The target was a polymerase beta nucleotidyltransferase domain-containing protein from Pseudomonas.

Target sequence: MKKLDITIIKNAQRETAKLEFDRATSTLSIAFADGTQKTYSDIDIYVCFGLLRRDFNEVTFLCKGSKVNVYPSAMASQMSSGLVAYEVTMGEPDAKLVRIFDYEENNLTNDINEQIVYRNKWAESLQSH

Starting minibinder sequence: SERRNAEFAKRLQAIVRRLKKSLGLDEVRAIAYAMIQRRLGGDPQAVRLAKANLEVFLGDVFQ

Modelled complex:
Amino acid sequence: MKKLDITIIKNAQRETAKLEFDRATSTLSIAFADGTQKTYSDIDIYVCFGLLRRDFNEVTFLCKGSKVNVYPSAMASQMSSGLVAYEVTMGEPDAKLVRIFDYEENNLTNDINEQIVYRNKWAESLQSH
Amino acid sequence: SERRNAEFAKRLQAIVRRLKKSLGLDEVRAIAYAMIQRRLGGDPQAVRLAKANLEVFLGDVFQ
């Protein structure tokens, strides 16, 4: 079980939320400052984070894993449960490696499907003539 | 392909778990890194990603 703090924006105010996760069981829990707690289990922790973001769509999660242009590969899902992922730039074949719970303020989404669409467009941009 | 890479990742994890029974972290890491280089060495970015994700997994296995 790993524990870490993340920064969120809730009701237009910054606050700390507490994450706990277990890669062996692909389980992610969050505790908000108001005492609300939620637990998710799925194929990897990145998908759990997607379910979390969907459920708390009014909250902004200030994490690199929330960036539209960040998504884990299948290898990353298998080996780290998606905790280390690619940050991609349209048209650029080289990607930056990021940890999904590291702090980020920009280009965020609570919709994991937007991230999937962006990754697919990035891959297509590398195959264009 | 992503599917082939996911399959390789599964085999690598199984081998790491088996090797842990008789080898220490440094020895297992060296073997796993060599396997990654051999399988993915034509793509330096894939090698870096695989090694970074392996370190997360090794941390779990050898904690």

All structures and effects on binding described here were predicted by computation, and none was measured.

The first step made the substitution Q45K in the binder's third helix, for a predicted loss against the starting design, which remained the reference. The glutamine had rested against target Y86, D94 and A95 and hydrogen-bonded to the backbone of P93 and A95. The lysine variant could not be placed reliably, so it is only an inference that this backbone suited an amide better.

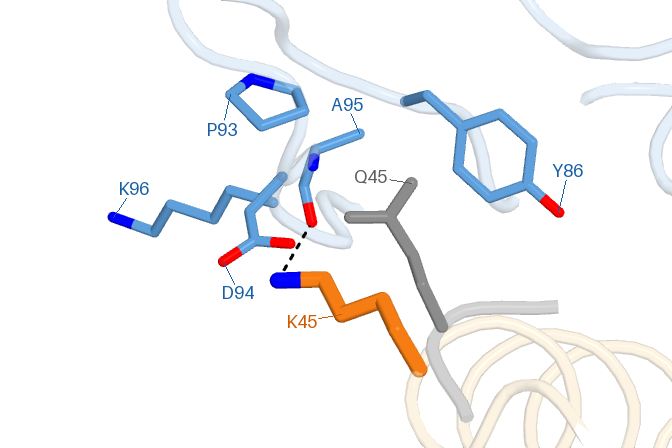
Q45K beside target Y86 and P93 to K96, with the old side chain gray, the new one orange and target residues blue. Dashes in these pictures mark polar contacts in a single prediction; the text follows the consensus of the predictions, so the two can differ.

K10L and L49I together were predicted to be severely damaging. Binder K10 had lain against target Q78, and L49 against target Y86 and L97. No dependable model of the complex emerged, and the blame could not be divided between the two.

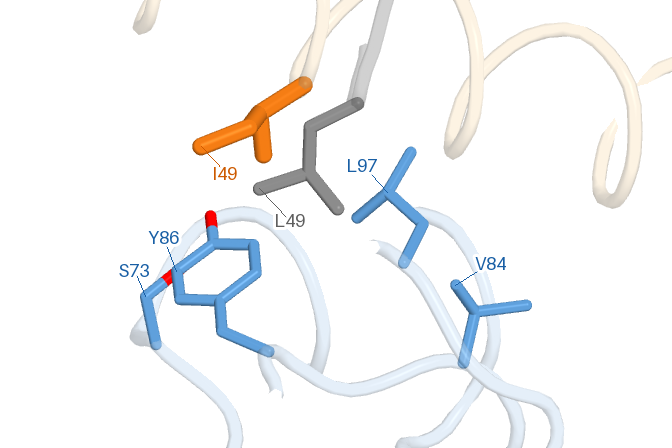
L49I with target S73, V84, Y86 and L97.

Pairing F57W with D60L gave a large predicted loss. Binder F57 had only grazed target M79, while D60 formed a salt bridge with target R23. Leucine cannot keep that charge pairing, but with the binding mode unresolved, the bulkier tryptophan could also have been responsible.

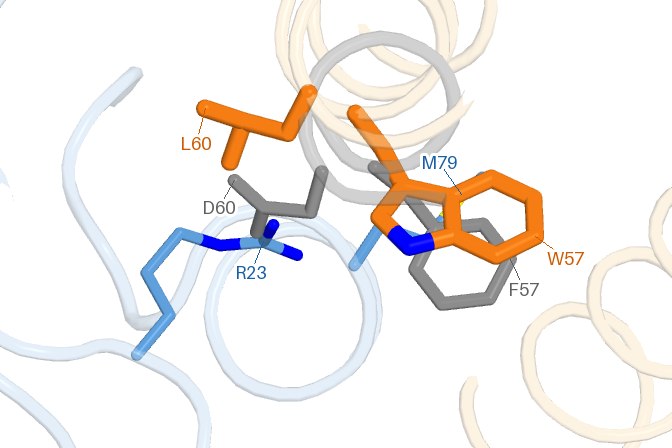
D60L and F57W with target R23 and M79.

N53T was predicted to be damaging. The asparagine had nestled among target A76, M79, S80 and V84, hydrogen-bonding to S80. Threonine kept only A76 and M79 of these and bonded to target Y86 instead, while binder Q45 and L49 lost some packing. The shorter, branched side chain probably filled the site less well.

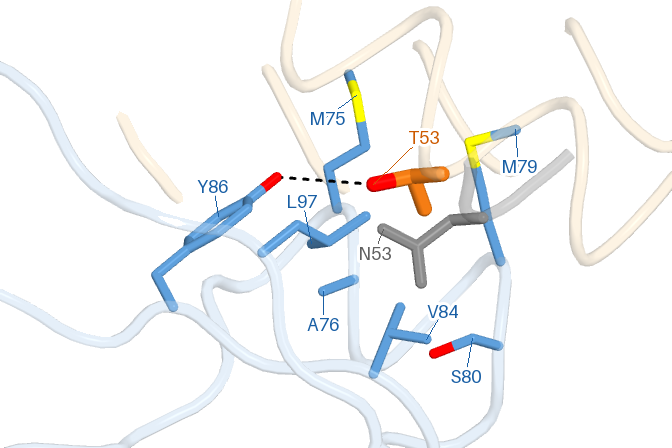
N53T among target M75, A76, M79, S80, V84 and Y86.

Next came L54Y, a large predicted loss. The leucine had packed against target M79. A bulky phenol may not have fitted there, although the modelled complex was too uncertain to show a clash.

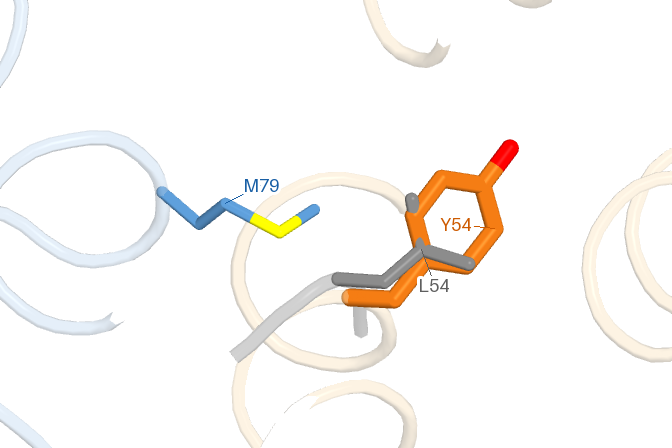
L54Y beside target M79.

The combination of Q13K and K21E brought a predicted loss. In the first helix, binder Q13 had touched target Q78 and M79 and hydrogen-bonded to the side chain and backbone of Q78, whereas K21 had no lasting contact. That made Q13K the likelier cause, but it was not isolated, and the variant had no trustworthy placement.

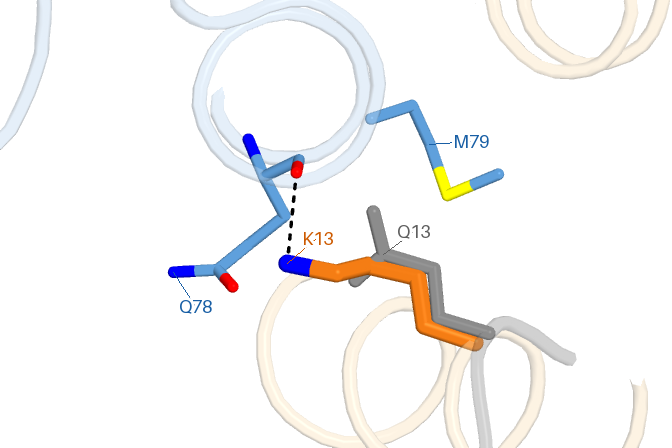
Q13K with target Q78 and M79.

L49D was predicted to be advantageous and became the reference. Where leucine had packed against target Y86 and L97, aspartate hydrogen-bonded to S73 and Y86 and lay against M75 and Y86. A site that had looked hydrophobic thus offered hydroxyl groups to a short carboxylate. These bonds apparently outweighed the lost L97 contact and the loss of packing between binder Q13 and target Q78.

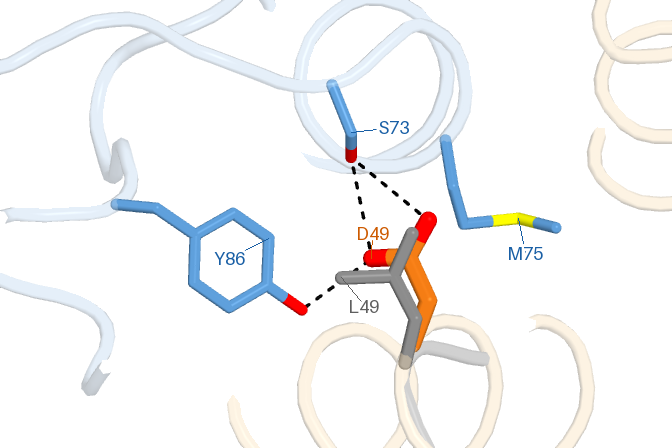
L49D with target S73, M75 and Y86, the old binder superimposed on the new pose.

On that background, K10S produced a predicted loss. Serine no longer reached target Q78, and binder Q13 lost its hydrogen bond to the same residue. Binder A9 and A50 also parted from target M79 and M75, respectively. The long lysine may have helped seat the first helix, and a new salt bridge from binder D60 to target R99 did not compensate.

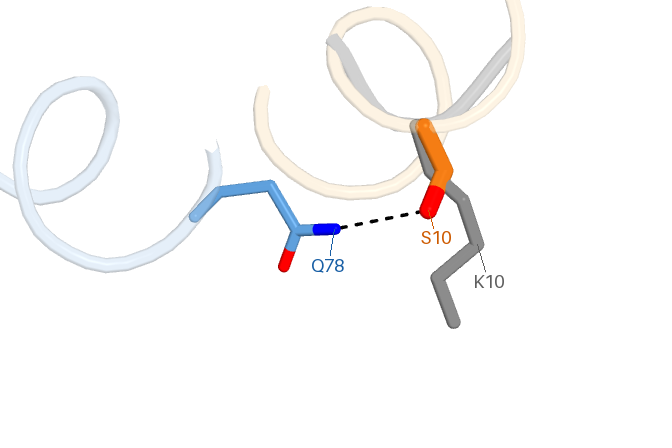
K10S beside target Q78.

N5D and E7R, made together, yielded a predicted gain, and both were carried forward. Binder residue 5 only brushed target M75 before and after, and residue 7 had no persistent contact in either form. Elsewhere, binder N53 acquired a hydrogen bond to target Y86. The benefit may have been indirect, and this step could not assign it to either substitution.

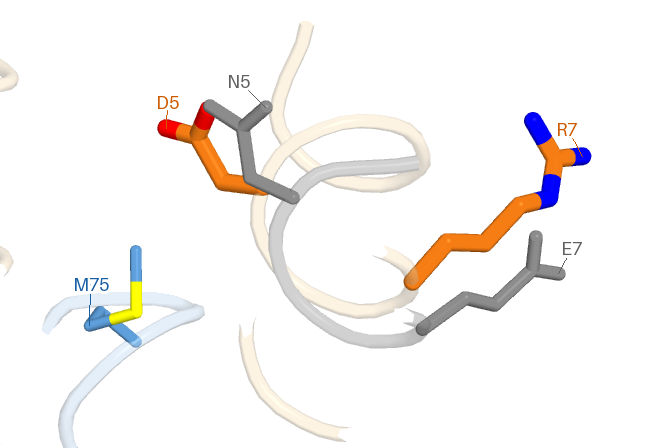
N5D and E7R with target M75.

Q13T with A50W was predicted to be strongly damaging. Threonine still touched target M79 but lost the glutamine's hydrogen bonds to Q78 and the M79 backbone. Tryptophan spread across target M75 and M79, where alanine had met only M75, while binder D49 lost its hold on S73 and M75. Either the shortening at 13 or crowding at 50 could have accounted for the result.

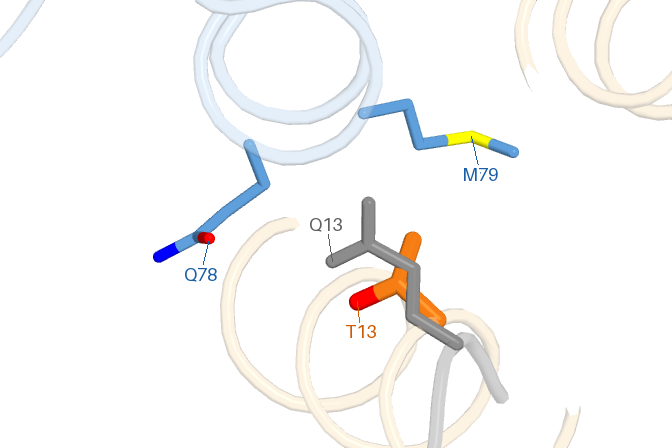
Q13T with target Q78 and M79.

F57D led to a large predicted loss. In the reference, the phenylalanine now lay against target M79, and the variant had no well-defined binding mode. A carboxylate was presumably a poor replacement for an aromatic ring beside methionine.

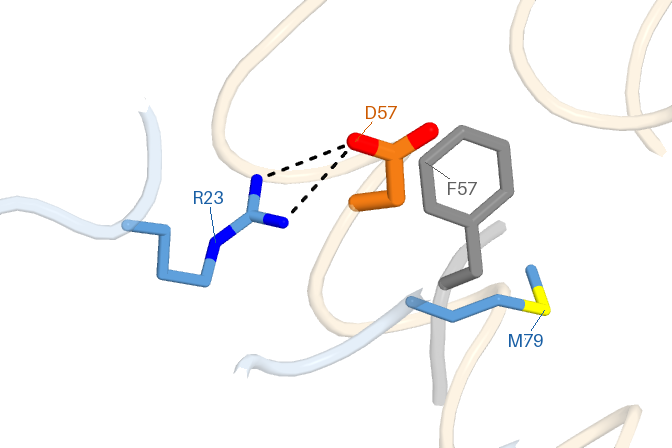
F57D with target R23 and M79.

Combining Q13K with N53S was predicted to be very damaging. Lysine kept the contact with target M79 but traded the glutamine's hydrogen bonds for one to the Q78 backbone. Serine still met target M75 and M79, yet lost A76 and the bond to Y86, and binder V56 left target V84. New packing by binder F8, L12 and Q45 did not rescue the pair, suggesting that at least one of the two amides mattered more.

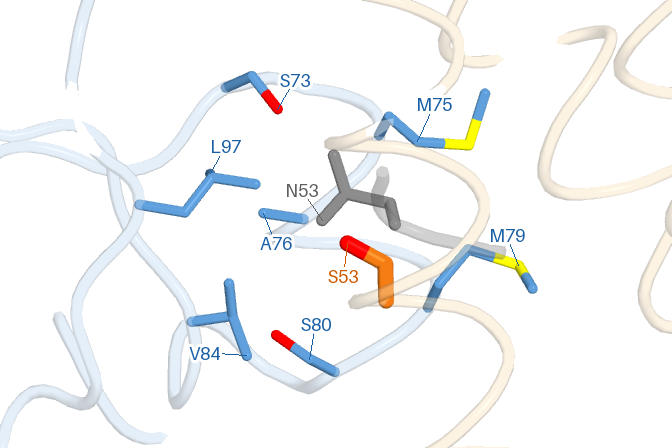
N53S among target S73, M75, A76, M79, S80 and V84.

Y33R, in the second helix, gave a predicted gain and joined the reference. Neither side chain made sustained contact with the target, and the only change noted at the interface was that binder L54 left target M79. The contacts did not explain the gain.

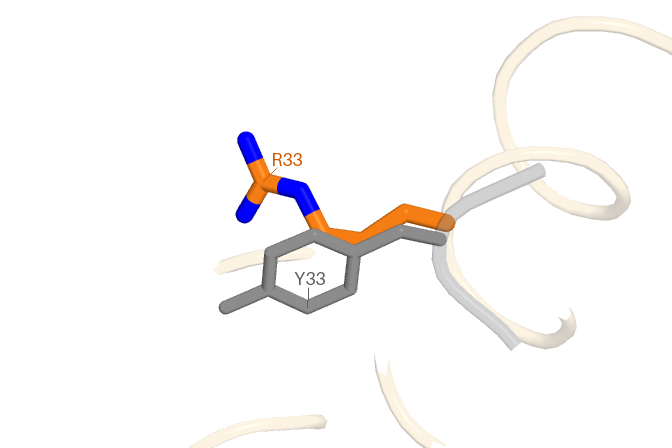
Y33R, with no target residue close enough to draw.

The neighbouring substitution A34S was predicted to be tolerated, with essentially no change, so the reference kept its alanine. Neither residue engaged the target steadily, which was consistent with a small hydroxyl making little difference there.

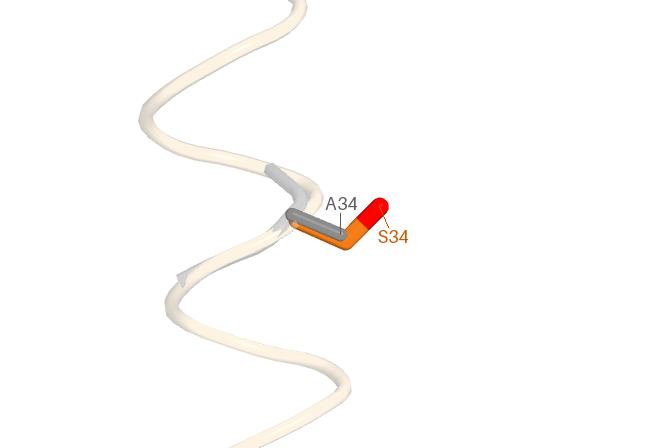
A34S, with no target residue within drawing range.

V16I, in the first helix, was a predicted loss. Neither valine nor isoleucine held a contact with the target, so the interface offered no explanation. The extra carbon may have disturbed the binder's own packing.

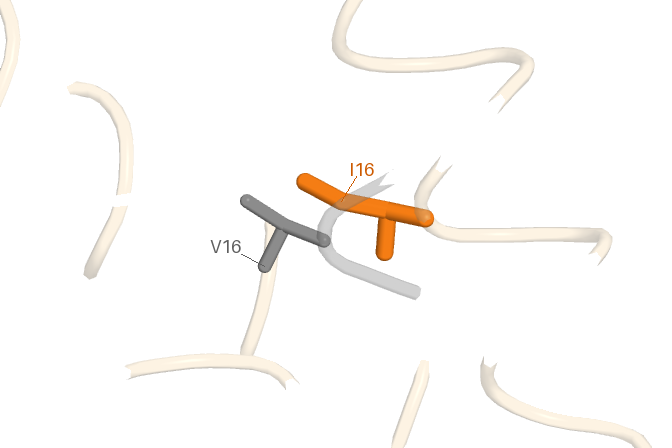
V16I, with no target residue near enough to show.

Reverting position 5 with D5N, while keeping R7, was predicted to be severely damaging. The aspartate packed against target M75 in this reference, but asparagine only skimmed it, and binder N53 lost its hydrogen bond to target Y86. That bond had appeared with N5D and E7R, so the reversion pointed to the aspartate as an important part of the earlier gain. The contribution of R7 remained unknown.

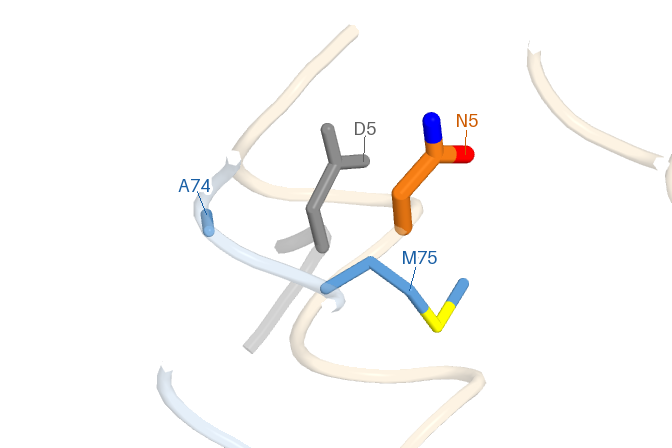
D5N with target A74 and M75.

A52Y resulted in a large predicted loss. Alanine had made only glancing contact with target Y86 and L97, whereas tyrosine pressed against V84 and L97. Binder E2, F8 and L12 also gained contacts, but D5 and N53 came off target M75, and Q13 lost its bond to the target M79 backbone. The ring seemed to have shifted the binder away from more valuable interactions.

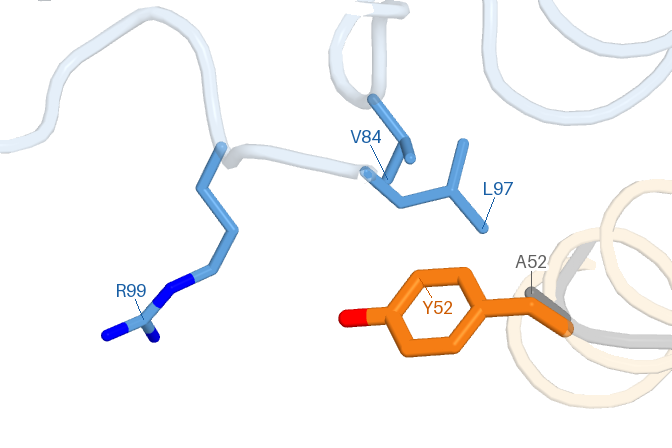
A52Y with target V84, L97 and R99, the old binder superimposed on the new pose.

D5L was predicted to be highly damaging. Leucine preserved the packing on target M75, and binder A6 now reached target Q78. However, binder A9 lost target M79, K10 lost Q78, and Q13 lost its hydrogen bond to Q78. Taken with D5N, this suggested that position 5 needed its negative charge, since neither neutral residue of similar shape could stand in.

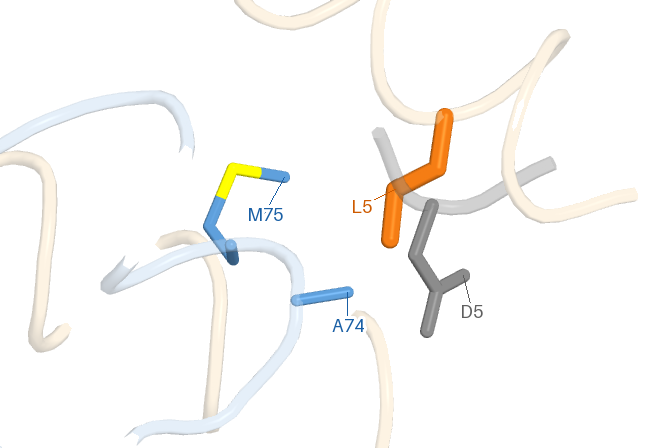
D5L with target A74 and M75.

The charge reversal R4E caused a large predicted loss. Neither residue had a stable target contact, yet binder D5, K10 and N53 lost their interactions with target M75, Q78 and Y86, respectively. The effect was probably indirect, perhaps through repulsion from the binder's nearby E2 and D5.

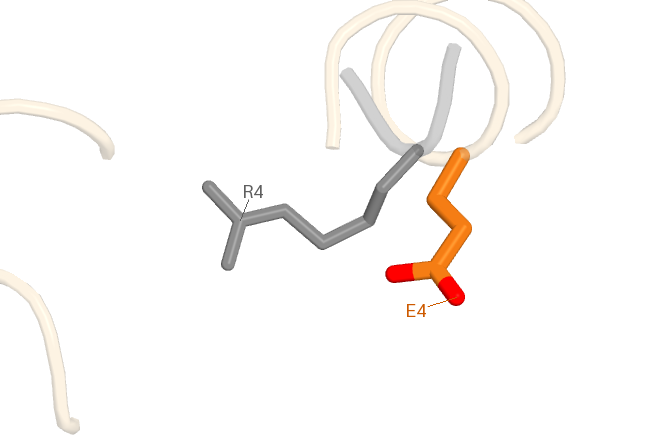
R4E, with no target residue close enough to draw.

The best design overall carried N5D, E7R, Y33R and L49D, which together gave a large predicted gain over the start and a confidently modelled interface.

Final sequence: SERRDARFAKRLQAIVRRLKKSLGLDEVRAIARAMIQRRLGGDPQAVRDAKANLEVFLGDVFQ

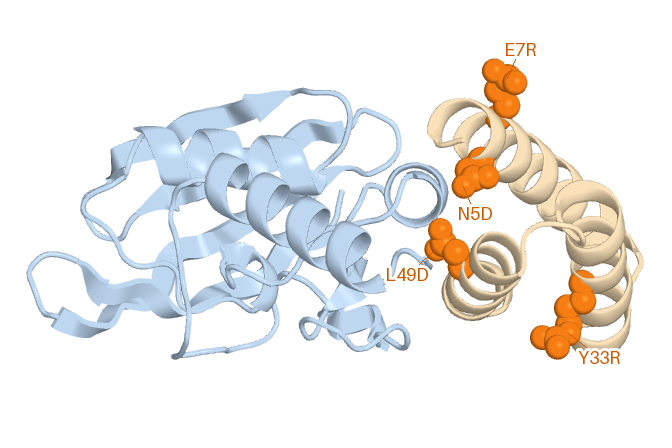
The whole final complex, with the target pale blue, the binder pale orange and the side chains that differ from the start as orange spheres.

The predictions favored a binder whose first and third helices covered target M75 and M79 and placed polar groups precisely around them. Binder A9, A50 and F57 supplied nonpolar packing on the methionines, with V56 against target V84. Among the polar residues, the clearest preferences were for aspartate at 49, bonded to target S73 and Y86, and aspartate at 5, beside target M75. Asparagine was favored at 53, where it reached the methionines and Y86, as was the long lysine at 10 against target Q78. Glutamine at 13, bonded to target Q78 and the M79 backbone, and aspartate at 60, paired with target R23, also looked worth keeping, though both were changed only alongside other residues. Away from the interface, arginine was preferred at 4 and 33 and valine at 16.

The predictions argued against large aromatics at binder positions 52 and 54, and possibly 50, against acids at 4 and 57, and against shortening the side chains at 10 and 53. Extra packing was not favored when it came at the cost of the hydrogen bonds around the target's two methionines.